User: The target is an HD superfamily hydrolase from Paracoccaceae.

Target sequence: MGIPFHTTQGTIDLTALRSSDVRADVVADGLSKINRFNGRTPEPWSVAAHSVLVSQLCPPELAAWGLLHDAHEVFLGDLTTPAVRLLKFPMVPVSAETIAYAVRRAKIDLDRQIARFWGVEKAAFEDQLLLADRAALDAELYVFLNVPFQTTDRDHADLVSRATRMIYERPSLTTWQNARAYWLEAAETLSHSGQLRLPA

Starting minibinder: SKFLADFDKEDVKFFLDKFQKVLGKVQKGKKKNDQRIGNDANIFLASIYRDFGMKKDGKLNFDEQIKALRMFIRIVEAKLRKIEAQ

Co-folded model of the target and the binder:
Amino acid sequence: MGIPFHTTQGTIDLTALRSSDVRADVVADGLSKINRFNGRTPEPWSVAAHSVLVSQLCPPELAAWGLLHDAHEVFLGDLTTPAVRLLKFPMVPVSAETIAYAVRRAKIDLDRQIARFWGVEKAAFEDQLLLADRAALDAELYVFLNVPFQTTDRDHADLVSRATRMIYERPSLTTWQNARAYWLEAAETLSHSGQLRLPA
Amino acid sequence: SKFLADFDKEDVKFFLDKFQKVLGKVQKGKKKNDQRIGNDANIFLASIYRDFGMKKDGKLNFDEQIKALRMFIRIVEAKLRKIEAQ
């Protein structure tokens, strides 16, 4: 056993994931109980809820990876940008870059394994996935943390408006049970359409 | 190795930024003959060589570190051009 990770369903080796370690129920359960912004929102807003939002903001061909793009967080947690900046703040210049590299490397390795087990192309080189993720973030900051949003990019503004509407129209996503159910429903829909495979 | 093959556009931009930042710091460290920078850069590059499937030939001096970082920048820039051509 390399790096043991204890769960209610047994101990996972983080250095050598199995298909059963990333089943849909495992991922949905984990992501629905990990809150964005370290839980600093008025109501819970989970990574599962965020992932559903991103998946639905993407063009259909990117929806599968949109749903899975943060699945690595069931192992790493949601390490916020300010938290990483704080860890690097006291470091000497090159040591700070080594920390940043290590964090990114862990995400890439986990994403490669998850994408393989779920039968999804991780190599989503499309700017549209990135734009959907950023629009979801901007909408979440606006809705939950009162951070104003301004842009001269009309396409981005439209995408943020759609994301904001989706959040307001789905108040049930603020509970972990409903976020979990929505995430599982999205995964099942994508499986039936052949865009991903549910790991056994 | 498969590490580079798995890079999306965000990965490429991230690593390009990191390599350029380290390059600038190593160039500054060379000017000051700052051995702490040189030691840290060797640790950073050991990780990069390993992940890119390349063999690092022992500890590198400042000039060798600069050459290595420029090589990795070119590798990652080439990956970005391939991504953008698709």

All structures and outcomes here are model predictions, not measurements.

Would D40->S in the binder be a gain or a loss for binding?

Reply: A predicted gain, making this the incumbent. On binder helix 2, D40 touches the target's V94 and hydrogen-bonds to its S95. Serine keeps only the V94 contact, but binder V22 and F44 now meet that valine too, while I37 leaves it. A small, neutral residue may suit this hydrophobic spot better.

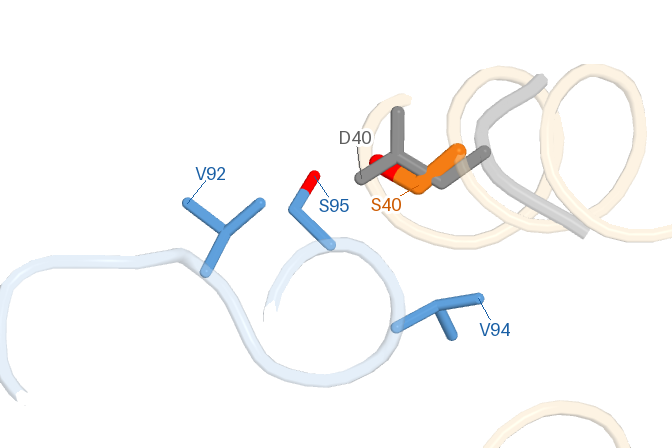
D40->S near target V92, V94 and S95, with the old side chain gray, the new one orange and target residues blue. These views use one predicted model apiece and draw its polar contacts as dashes; only those that persist from model to model count as bonds in the text.

User: Consider F14->R/D51->G. Does it raise, lower or preserve binding?

Reply: It lowers predicted binding sharply. On binder helix 1, F14 lies against the target's A100, Y101 and R104. On helix 2, D51 hydrogen-bonds to target Y101 and forms a salt bridge with R105. The variant cannot be placed reliably, and neither change can be blamed alone.

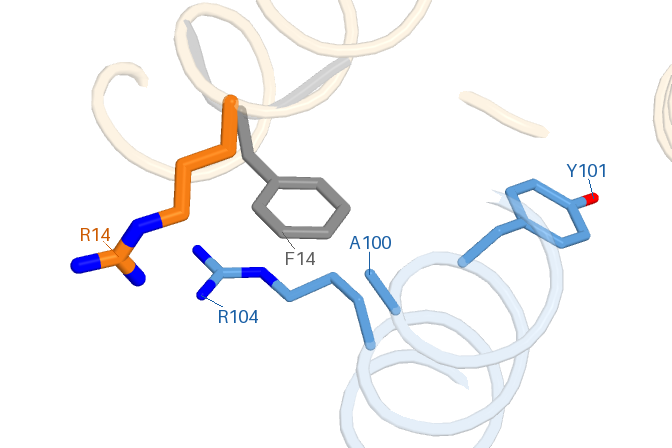
F14->R overlaid on the earlier design's pose, beside target A100, Y101 and R104.

User: Is binding preserved in the F44->H variant?

Reply: No, it is predicted to fall steeply. F44, on binder helix 2, covers the target's V94, E97 and T98. Histidine meets target Y101 and hydrogen-bonds to T98, apparently a poor exchange for a larger nonpolar ring.

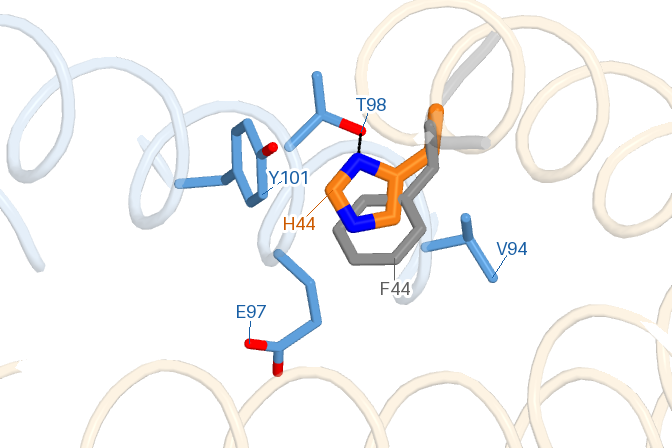
F44->H with target V94, E97, T98 and Y101.

User: How does F14->V affect the favourability of binding?

Reply: It goes down in the model. Valine still touches the target's R104 but gives up A100 and Y101, suggesting that this position needs reach as well as hydrophobicity.

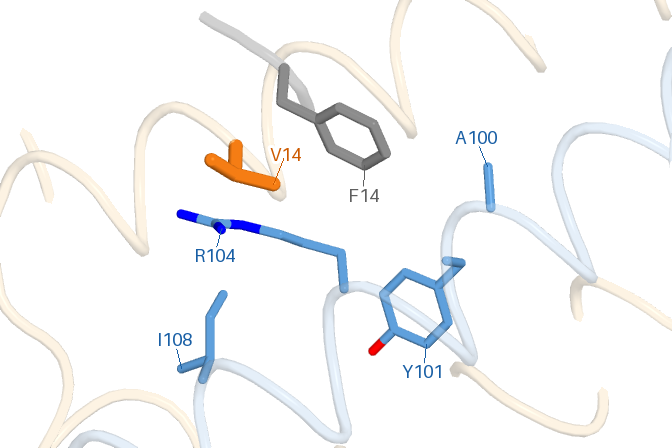
F14->V beside target A100, Y101 and R104.

User: Is D51->Y a stronger or weaker binder than the incumbent?

Reply: Much weaker, by prediction, and no trustworthy bound arrangement emerges. Tyrosine cannot reproduce the aspartate's salt bridge to target R105, and its bulk may crowd target Y101.

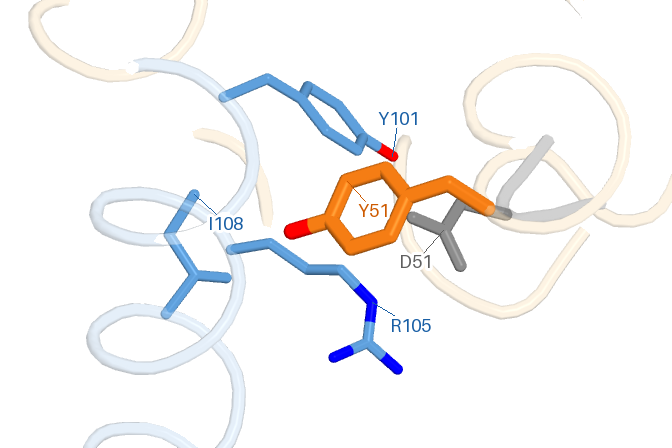
D51->Y superimposed on the earlier design's pose, near target Y101, R105 and I108.

User: Will F44->R let the binder engage more strongly?

Reply: No, it is expected to engage far less strongly. There is no dependable modelled complex, but a flexible, charged side chain probably fits badly where the ring covers target V94 and T98.

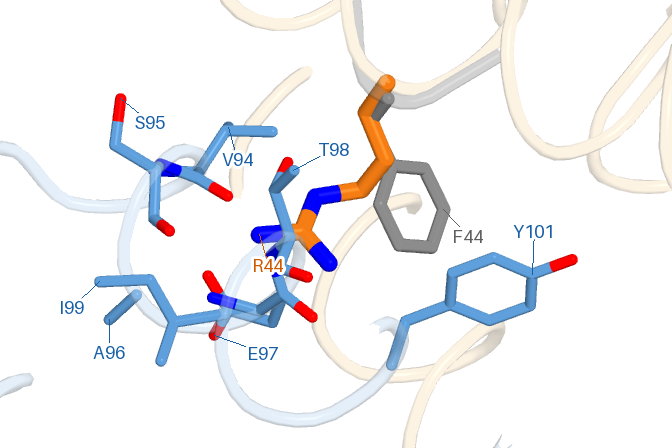
F44->R laid onto the earlier design's pose, near target V94, E97, T98 and Y101.

User: Would D8->S be a gain or a loss?

Reply: A computed gain, and it joins D40->S in the incumbent. This binder loop residue gives up a salt bridge with target K122 and only grazes E126, while the backbone of binder F3 gains a hydrogen bond to target R112. The loop may settle better without the aspartate.

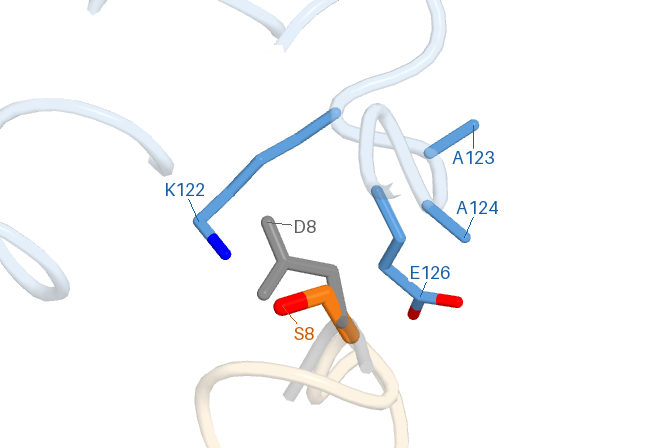
D8->S near target K122 and E126.

User: Does I48->F raise, lower or preserve binding?

Reply: It lowers modelled binding. Either side chain reaches target Y101 from binder helix 2, but with phenylalanine, binder D51 no longer rests against that tyrosine. The larger ring may disturb its neighbour's fit.

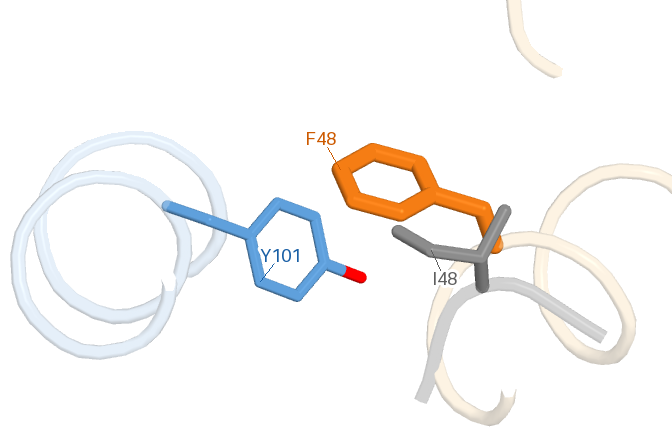
I48->F beside target Y101.

User: Is binding preserved with D6->K?

Reply: No, predicted binding is reduced. In the binder's loop, D6 forms a salt bridge with target R112. Lysine still touches that arginine but brings a like charge, the probable cause. The backbone hydrogen bond from binder F3 also disappears.

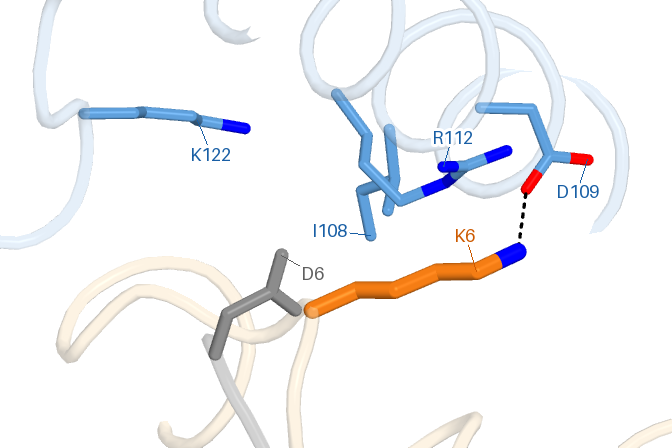
D6->K near target I108, D109 and R112.

User: How does S40->A affect the favourability of binding?

Reply: It is essentially unaffected in the model, so the incumbent keeps serine. Both residues touch target V94, suggesting that the hydroxyl adds little.

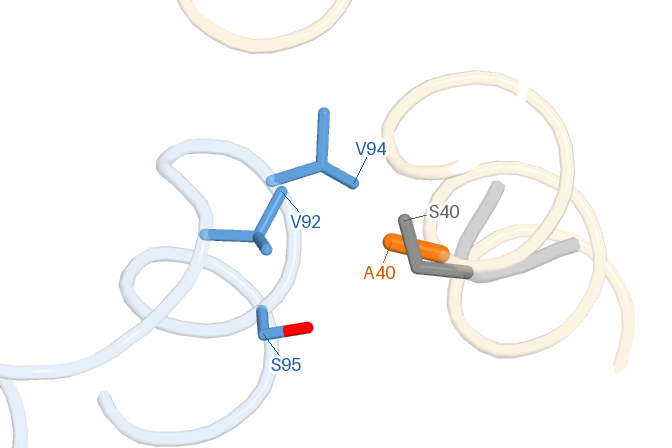
S40->A with target V92, V94 and S95.

User: Is F14->M stronger or weaker than the incumbent?

Reply: Far weaker, as computed. Like valine, methionine retains target R104 but loses A100 and Y101. Since a longer chain does not restore those contacts, phenylalanine's broad, flat ring is probably what matters.

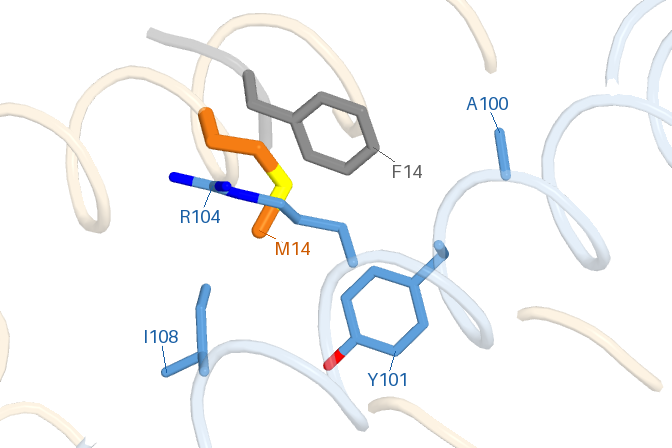
F14->M beside target A100, Y101 and R104.

User: Will E10->L/I48->Y let the binder engage more strongly?

Reply: No, far less strongly, the model predicts. Position 10, on binder helix 1, shifts from target L130 to E126. Binder Y48 still meets target Y101, but binder F14 and D51 stop packing against it. Crowding would echo I48->F, though the two changes are not separated here.

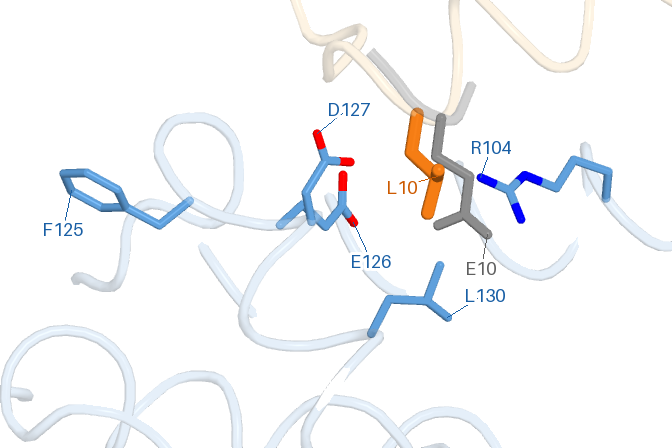
E10->L near target R104, E126 and L130.

User: Would E10->S/K25->Y be a gain or a loss?

Reply: A predicted gain, and both enter the incumbent. Binder S10 leaves target L130, touches E126, and makes side-chain and backbone hydrogen bonds with R104. Further along helix 1, binder Y25 lies against target P93 and V94, giving up lysine's hydrogen bond to the P93 backbone and its salt bridge to E97. Binder K18 now pairs with that glutamate. Either change, or both, could supply the benefit.

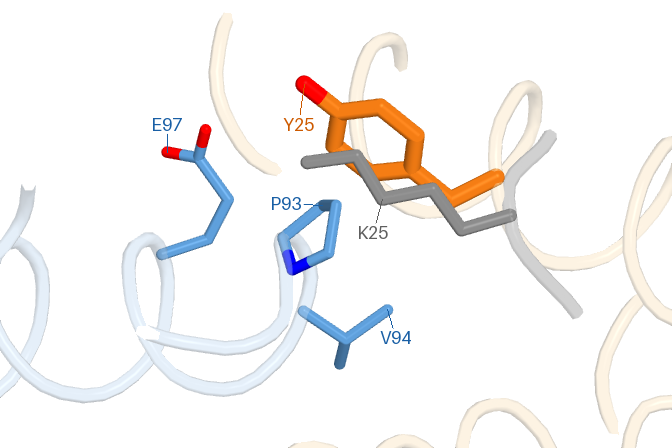
K25->Y beside target P93, V94 and E97.

User: Consider F7->W. Does it raise, lower or preserve binding?

Reply: It preserves predicted binding, and the incumbent keeps F7. This binder loop residue only brushes target I108, whereas tryptophan sits against it. Binder F14 meanwhile loses target Y101, which may offset the added contact.

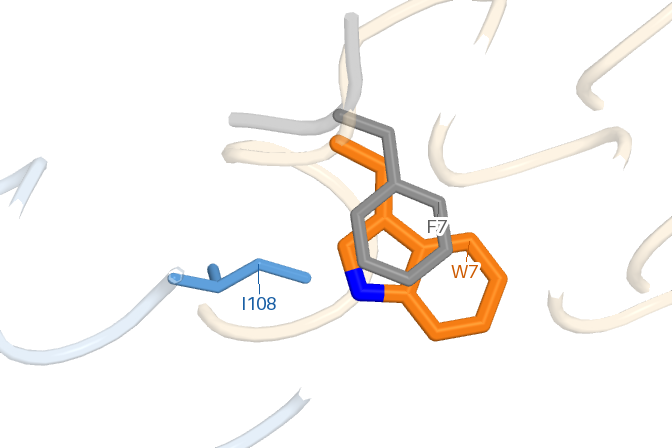
F7->W next to target I108.

User: Is binding preserved in F15->L/S47->I?

Reply: Preserved and improved, by prediction, so both carry forward. On binder helix 1, L15 keeps target Y101 but releases I108. On helix 2, I47 meets the same tyrosine as serine does, with more nonpolar surface. Binder S10 also gains a hydrogen bond to target E126. A better fit around the tyrosine is plausible, but neither change is tested alone.

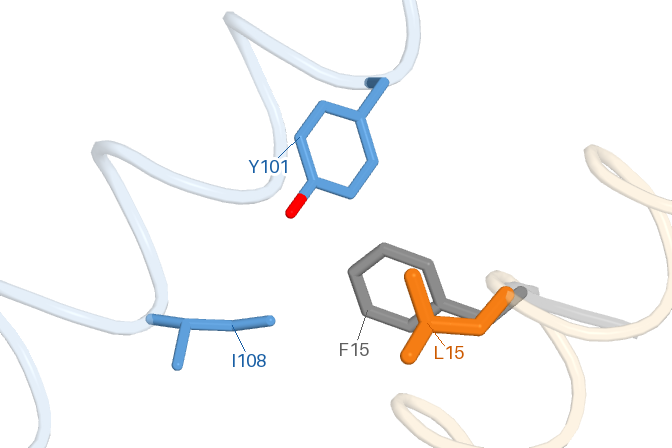
F15->L with target Y101 and I108.

User: How does F44->R affect the favourability of binding in this incumbent?

Reply: It drops steeply in the model again. Binder F44 now touches only target T98, and arginine reaches Y101 as well. However, binder I48 loses that tyrosine and binder Y25 loses target V94. The charge probably disrupts the surrounding packing.

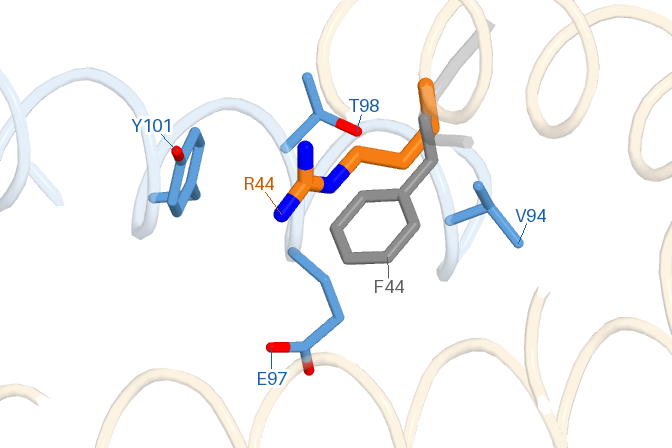
F44->R among target V94, E97, T98 and Y101.

User: Is F3->V/F44->L stronger or weaker than the incumbent?

Reply: Weaker, as predicted. In the binder's loop, F3 rests on target R105, which valine scarcely reaches. Binder L44 keeps target T98 and adds V94 and Y101, while binder S10 loses a hydrogen bond to target R104. The contacts do not settle which change is responsible.

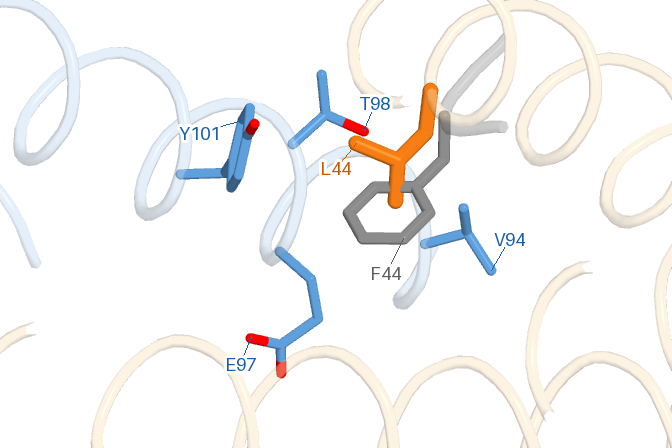
F44->L beside target V94, T98 and Y101.

User: Which design comes out best, and what does this target want from a binder?

Reply: The best carries D8->S/E10->S/F15->L/K25->Y/D40->S/S47->I and is predicted to bind far better than the start.

Final sequence: SKFLADFSKSDVKFLLDKFQKVLGYVQKGKKKNDQRIGNSANIFLAIIYRDFGMKKDGKLNFDEQIKALRMFIRIVEAKLRKIEAQ

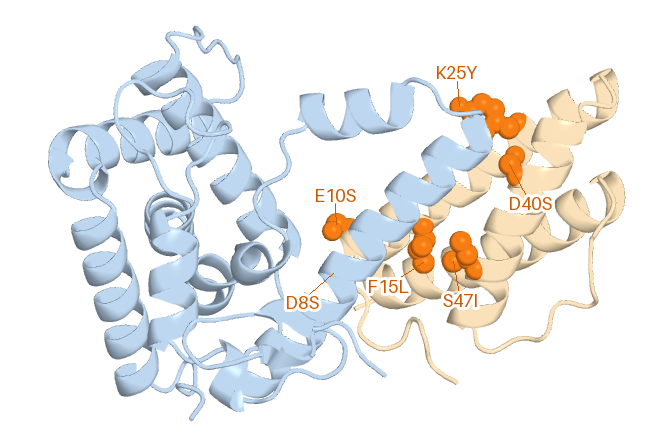
The final complex, with the target pale blue, the binder pale orange and side chains that differ from the start as orange spheres.

The predictions favour a nonpolar face along the target helix bearing V94, T98 and Y101. Binder positions 14 and 44 appear to anchor it, and phenylalanine does best at both. Around target Y101, they favour aliphatic residues at binder 15, 47 and 48. Beside target V94, binder 40 does well small and neutral, as serine or alanine.

Toward the target's arginines, the favoured design keeps binder D6 paired with R112, D51 with R105 and the unvaried D11 with R104. Binder serines 8 and 10 supply hydrogen bonds to target E126. The support for binder S10 with Y25, and L15 with I47, comes only from paired changes.

The predictions argue against smaller or flexible replacements at binder 14, histidine or arginine at 44, aromatic bulk at 48, and giving up the acids at 6 and 51.